# A nanobody against a Brachyspira repeat protein

An isoleucine, set in a helix among asparagines, marked our site on a tetratricopeptide repeat protein from Brachyspira.

The target sequence: CNLGQYEEAIKDYNKTMELDHNESSDVYNNRGIAKYNLGQHEEAIKDYNKAIELNPNESAAYNNRGAAKKKLGQYEDALKDCKNALELCPNDKLFKENIKNIQNQYGLR

The starting nanobody: EVQLQASGGGLVQAGGSLRLSCAASRSIFSINLMGWYRQAPGKQRELVASIFSNGDTIYPDSVKGRFAISRDNAENTVYLQMNSLKPEDTAVYYCNTQRDVTDQFWGQGTQVTVSS

Predicted structure:
């Protein structure tokens, strides 16, 4: 991926967020995705936390937070987040695959 | 599995315009982020434009004001309107879909060549 271009784009996105006091869960989740793609996994988690606070049923935010936690070596916490995403969307093949990958690669149940 | 087909490339003179399109083979209802990237020979692939399902857009400074991304969720299609084209815009352009950070798909590229 071309990571250098996301830094400039994130600045524009952050300005929009600063001007809107009623930000939706989707906006924080999207900002977290951009930060994750830049490798800013701790900062992405903060955005995902806010997305989940605003909408506890946002299954994508749990999955995304799990991916960021995995990058930080927090494998048990990552697995919990991915399982929460699947619980919210039980037929989601991607969430099932993500859970299996963590379990197999890191020996977790 | 999502299959992406980019089209609309070609040869254009500097200052001209082109419109690229990229259709997904499956419903994009669950696709959150769609985007365009480009890669010139010998260079790394770089972001050109992104659009989230809520309509938010992202552009790097190199194309801001000249390129516009849009999407049609009903037609599973993302578009890139490229205006005021420069020879530096010459590259293979790729579309990309991303539901979340763990689910990315890339299309076949379309060549854009801008002559001086």
């Amino acid at each position: 991926c071309n990571l250098g271009q996301y830094e400039e784009a994130i600045k524009d996105y952050n300005k929009t967020m600063e001007l809107d006091h009623n930000e939706s869960s989707d906006v924080y989740n999207n900002r977290g995705i951009a930060k994750y793609n830049l490798g800013q996994h701790e900062e992405a988690i903060k955005d995902y936390n806010k997305a989940i606070e605003l909408n506890p049923n946002e299954s994508a935010a749990y999955n995304n937070r799990g991916a960021a936690k995995k990058k930080l070596g927090q494998y048990e916490d990552a697995l919990k987040d991915c399982k929460n995403a699947l619980e919210l969307c039980p037929n989601d093949k991607l969430f099932k695959e993500n859970i299996k990958n963590i379990q197999n690669q890191y020996g977790l149940r | 599995e999502v299959q992406l087909q980019a089209s609309g490339g070609g040869l254009v003179q500097a200052g001209g315009s082109l419109r690229l399109s990229c259709a997904a083979s499956r419903s994009i209802f669950s696709i959150n982020l769609m985007g365009w990237y480009r890669q010139a020979p010998g260079k790394q692939r770089e972001l050109v434009a992104s659009i989230f399902s809520n309509g938010d857009t992202i552009y790097p400074d190199s194309v801001k004001g000249r390129f516009a991304i849009s999407r049609d969720n009903a037609e599973n299609t993302v578009y890139l309107q490229m205006n005021s084209l420069k020879p530096e815009d010459t590259a293979v352009y790729y579309c990309n879909t991303q539901r979340d950070v763990t689910d990315q798909f890339w299309g076949q590229g379309t060549q854009v060549t801008v002559s001086s």

Every structure and effect here came from computational prediction of the interface, with nothing measured. Residues were numbered sequentially along each chain, not by an antibody scheme. The starting nanobody, our first lead, placed CDR1 and CDR2 near target N30 and Y13, and CDR3 near target N63, N64 and L94.

## 1. L33F

We began in CDR1, where L33 had no steady partner. With L33F, the nanobody was predicted to bind better, and this became the current lead. The ring packed on target I33 and the pose shifted, bringing binder F52 onto I33 too, and binder I58 onto target R31 and A34. The larger side chain probably bridged a gap.

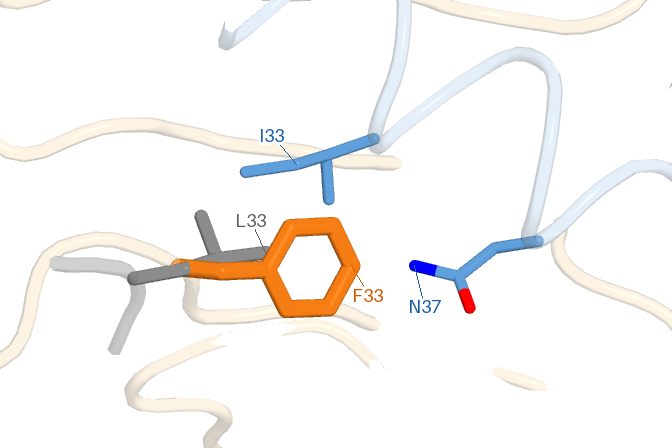
L33F near target I33 and N37, with the old side chain gray, the new one orange and target residues blue. These views use one predicted model apiece and draw its polar contacts as dashes; the text follows the consensus of the predictions, so the two can differ.

## 2. I58L

Next came I58L, at the CDR2 residue resting on target R31 and A34. Modelled binding dropped. Leucine only grazed target A34 and L38, and the shifted pose cost binder N32 its hydrogen bond and binder F52 its contact with target I33. Branching near the backbone apparently fitted better.

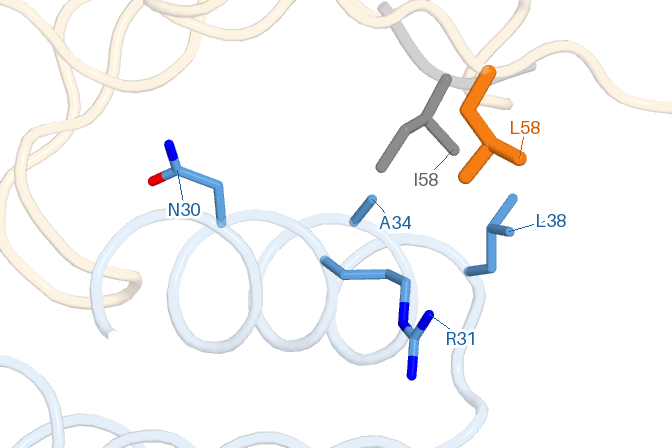
I58L beside target N30, R31, A34 and L38.

## 3. N32S/S50G

N32 in CDR1 hydrogen-bonded to target N30, while S50 in CDR2 brushed target A34. The N32S/S50G mutant's predicted affinity sank far below the current lead's. No reliable pose emerged; serine's shorter reach or glycine's flexibility could have been responsible.

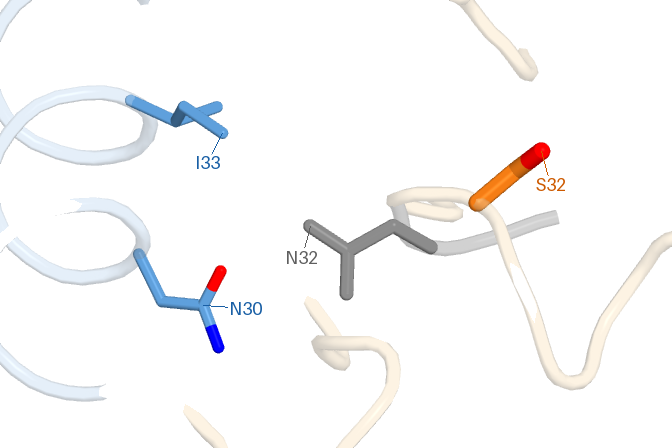
N32S, laid onto the earlier pose, with target N30 and I33.

## 4. F33Y/D100Q

F33Y/D100Q altered the ring on target I33 and a CDR3 aspartate bonded to target N63. With both mutations, the nanobody was expected to bind far worse. It found no convincing placement, and we could not separate the added hydroxyl from the longer, neutral glutamine.

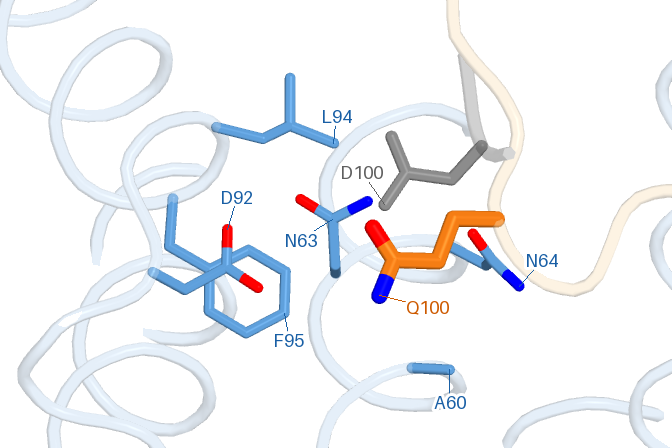
D100Q among target A60, N63, N64, D92, L94 and F95.

## 5. D56N/D100S

D56N/D100S removed two charges, one in CDR2 skimming target V27 and N30, the other at that same N63 bond. Computed binding fell steeply, leaving the pose uncertain. Two mutants now cast suspicion on replacing D100, though neither isolated it.

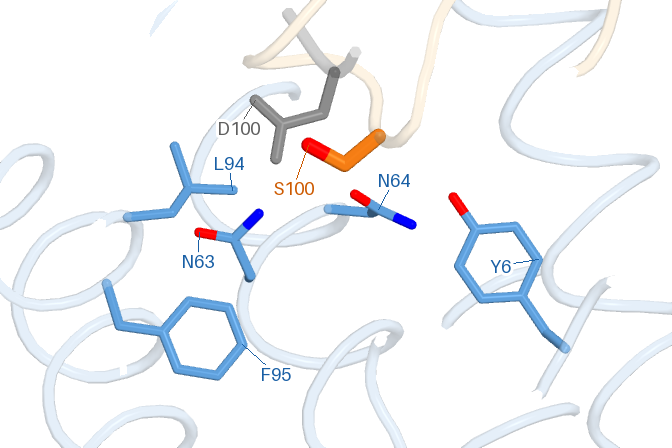
D100S with target Y6, N63, N64, L94 and F95.

## 6. F52S

In CDR2, F52 lay against target N30 and I33. The F52S mutant's predicted affinity ended far below the current lead's. No dependable complex formed, presumably because a small polar group could not replace the ring's packing surface.

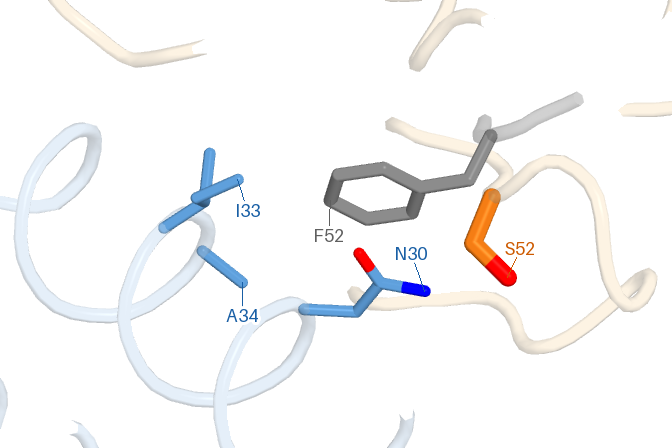
F52S beside target N30, I33 and A34.

## 7. R99S

R99 in CDR3 formed a salt bridge with target D92. Given R99S, the nanobody was predicted to bind far worse. The pose became unreliable. Serine gave up both charge and reach, and either might have mattered.

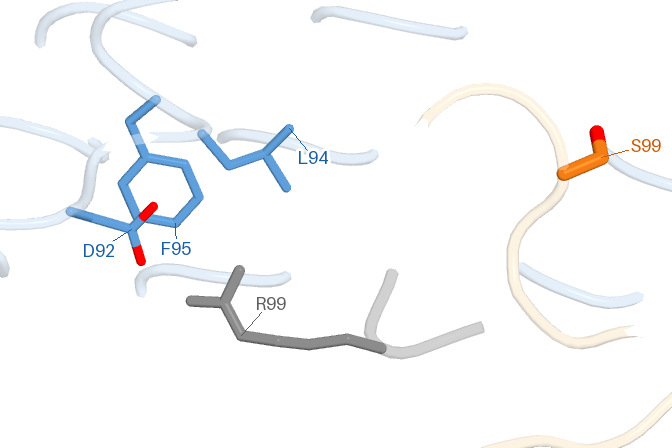
R99S, placed on the earlier pose, near target D92, L94 and F95.

## 8. F52L

F52L returned to the ring on target N30 and I33. Modelled binding rose, and we carried the mutation forward. Leucine packed on target N30 and R31 in a shifted pose. Binder F33 gained target N30 and A34, and binder S53 bonded to N30 as binder N32 let go. A smaller hydrophobic group may have let its neighbors settle closer.

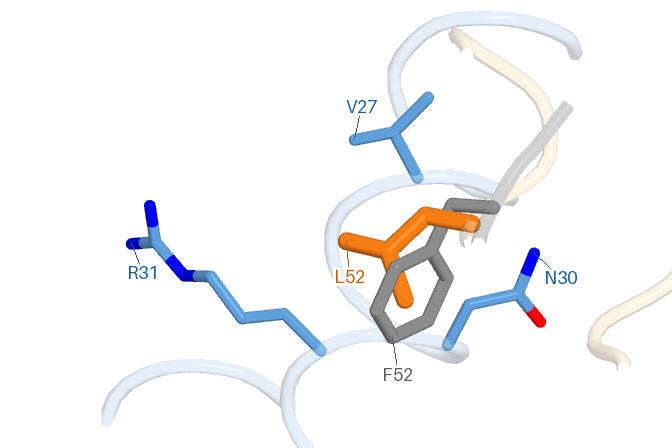
F52L with target V27, N30 and R31, the old binder laid onto the new pose.

## 9. I31T

I31 in CDR1 made only glancing contact with target D26. The I31T mutant's computed affinity fell far below the current lead's, with no trustworthy pose. So faint a contact did not explain this; perhaps isoleucine supported the loop's shape.

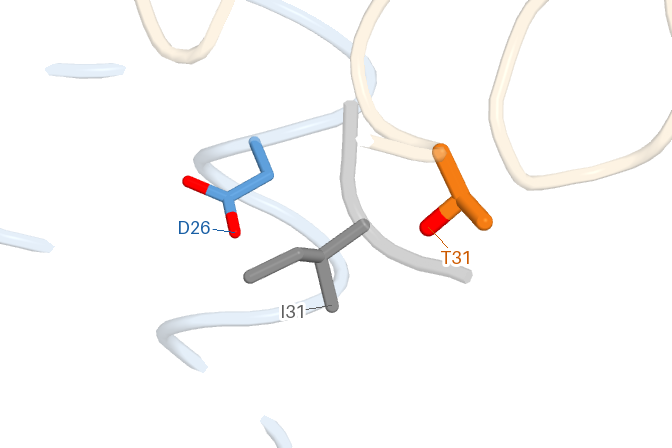
I31T, overlaid on the earlier pose, near target D26.

## 10. N54W/R99V

By now N54 in CDR2 packed on target V27. Binder R99 formed salt bridges with target D26 and E58, lay against A60 and bonded through its backbone to N64. With N54W/R99V, the nanobody was expected to bind far worse. No clear pose remained. Tryptophan's bulk, valine's short reach or both could have been the cause.

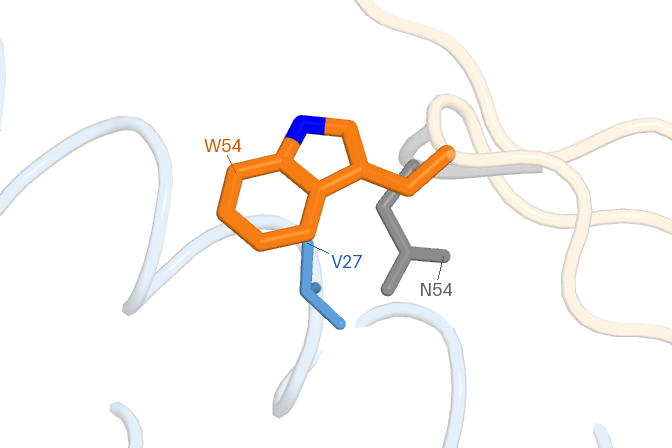
N54W, set on the earlier pose, beside target V27.

## 11. F33A/N54V

F33A/N54V changed the ring spanning target N30, I33 and A34, along with the asparagine on target V27. Predicted binding dropped sharply, and the placement was doubtful. Lost ring packing was plausible, but valine may have contributed.

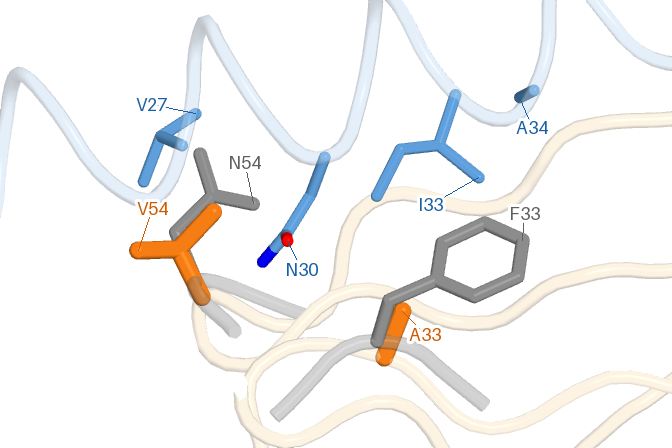
F33A/N54V, laid onto the earlier pose, with target V27, N30, I33 and A34.

## 12. T102K

T102 in CDR3 hydrogen-bonded to target N63 and N98 and packed on the latter. The T102K mutant's modelled affinity sank below the current lead's. Lysine kept the packing, lost both bonds and approached target K70. Those losses and like-charge repulsion probably outweighed new backbone bonds elsewhere.

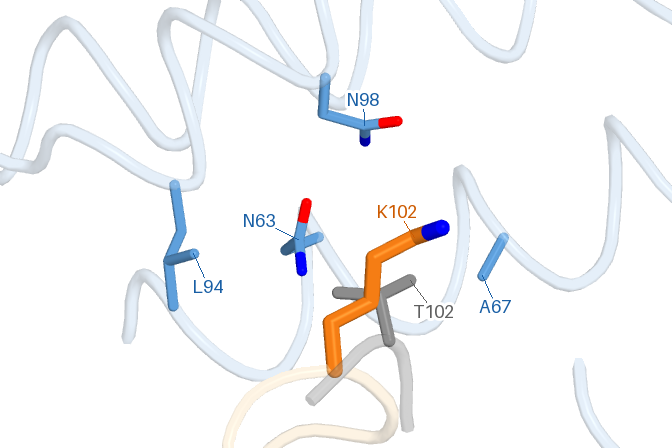
T102K among target N63, A67, L94 and N98.

## 13. S53L

S53 in CDR2 hydrogen-bonded to target N30. With S53L, the nanobody was predicted to bind far worse. Leucine packed on target D26 and V27 instead, while binder L47 and I58 lost target A34, and I58 also lost target R31. The added bulk seemingly pried this side away.

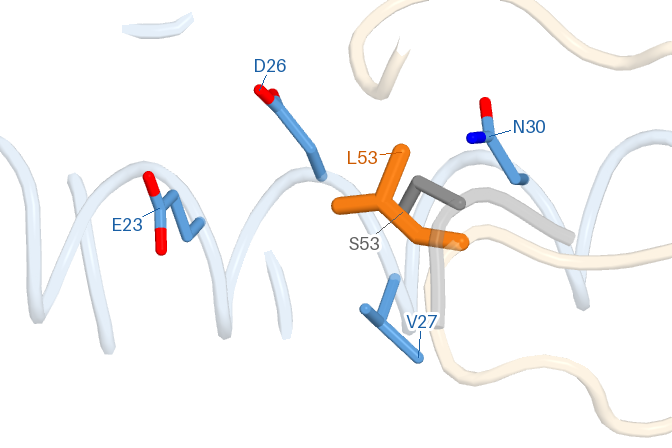
S53L near target E23, D26, V27 and N30.

## 14. R99H

R99H replaced the arginine bridging target D26 and E58. Computed binding fell a long way. Histidine lay on target L94 in a shifted pose, with framework contacts rearranged around target N37 and L38. This shorter polar ring apparently could not hold arginine's place.

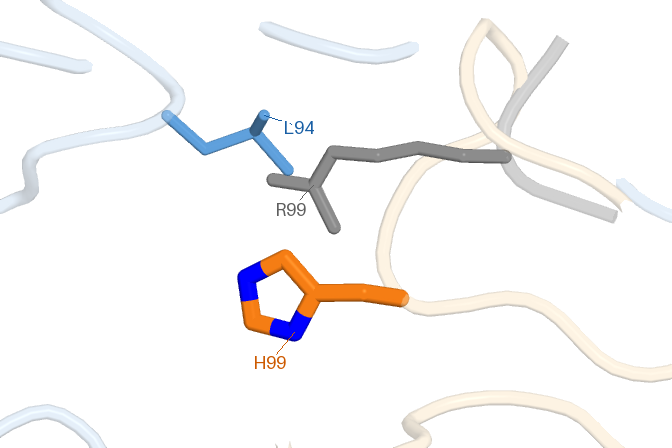
R99H near target L94, the old binder laid onto the new pose.

## 15. T102S/D103N

In CDR3, T102 bonded to target N63 and N98, and D103 grazed target L94. The T102S/D103N mutant's predicted affinity rose above the current lead's, so we kept both mutations. Serine retained both bonds, while asparagine packed on L94 and bonded to target D92. Binder I31 and R99 gained backbone bonds, though binder Q98 lost its bond to target N37. Removing a negative charge near D92 plausibly helped, but neither mutation was tested alone.

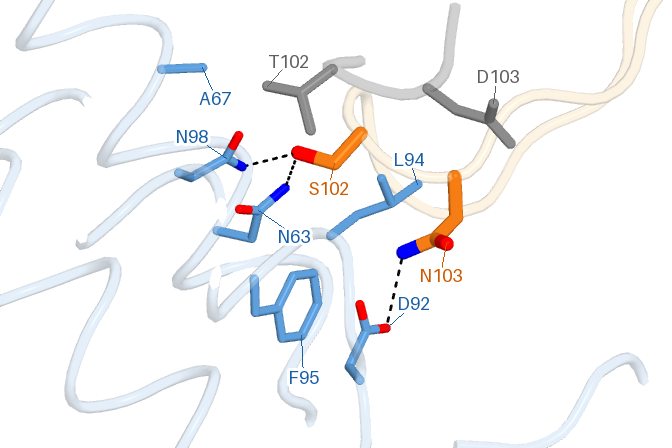
T102S/D103N with target N63, A67, D92, L94, F95 and N98.

## 16. S30V/L52T

S30 in CDR1 had no lasting contact, while binder L52 rested on target N30 and R31. With S30V/L52T, the nanobody was expected to bind far worse. No credible pose appeared. Another small polar residue at 52 echoed F52S, although valine's share was unknown.

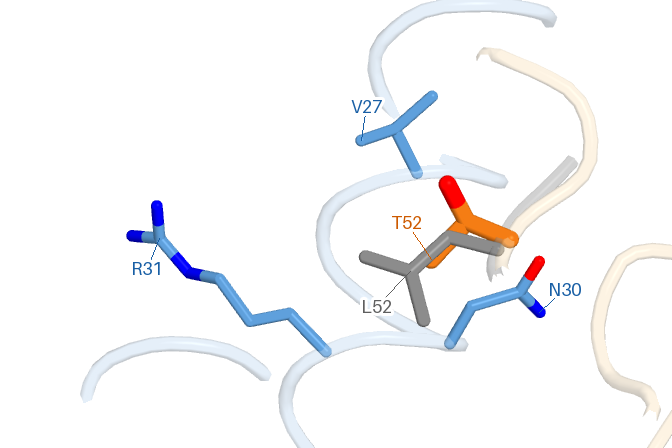
L52T, placed on the earlier pose, near target V27, N30 and R31.

## 17. N103S

N103S shortened the CDR3 residue that bonded to target D92 and packed on L94. Modelled binding dropped. Serine kept L94 but lost the bond, and binder D100 left target A60 and F95. The amide's longer reach probably mattered.

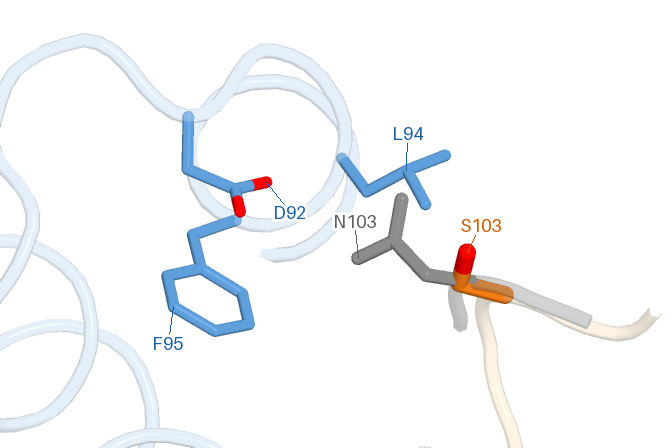
N103S beside target D92, L94 and F95.

## 18. R99F

Binder R99 still bridged target D26 and E58, with backbone bonds to target N29 and N64. The R99F mutant's predicted affinity stayed about level, and we retained arginine. Phenylalanine kept both backbone bonds and packed on target D26, N29, E58 and A60, although binder V101 and N103 each lost a contact. Broad packing could apparently substitute for charge.

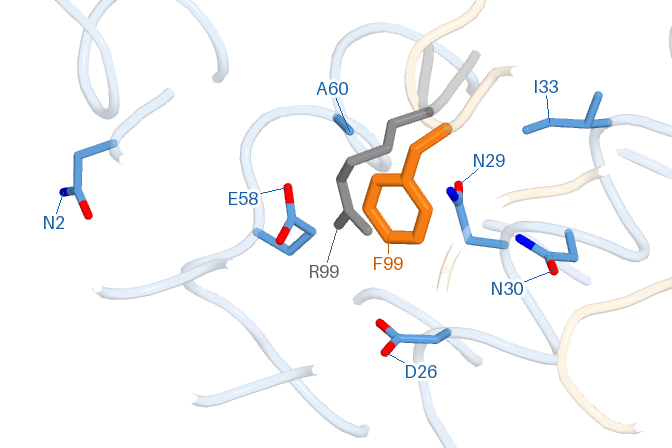
R99F among target N2, D26, N29, N30, I33, E58 and A60.

## What this target wanted

The best design, L33F/F52L/T102S/D103N, had a confidently modelled interface and was predicted to bind far better than the start.

Its sequence: EVQLQASGGGLVQAGGSLRLSCAASRSIFSINFMGWYRQAPGKQRELVASILSNGDTIYPDSVKGRFAISRDNAENTVYLQMNSLKPEDTAVYYCNTQRDVSNQFWGQGTQVTVSS

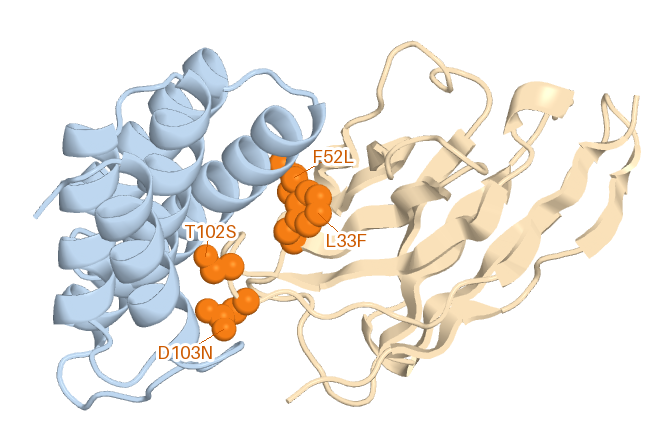
The final complex, target pale blue and binder pale orange, with mutated side chains as orange spheres.

Along the target helix bearing N30, I33 and A34, the predictions favored fitted hydrophobic side chains: phenylalanine at binder position 33, leucine at 52 and isoleucine at 58. They also favored a small hydrogen-bonding serine at 53 and keeping isoleucine at 31.

In CDR3, they favored a large residue at 99, either arginine or phenylalanine, facing target D26 and E58. Position 102 suited a small hydroxyl for target N63 and N98, and 103 a neutral amide reaching target D92. Binder D100 and V101 held target N63 and N64, though neither was tested alone.

The predictions argued against a small polar residue at 52, bulk at 53, serine or histidine at 99, and lysine at 102, close to the target's own K70.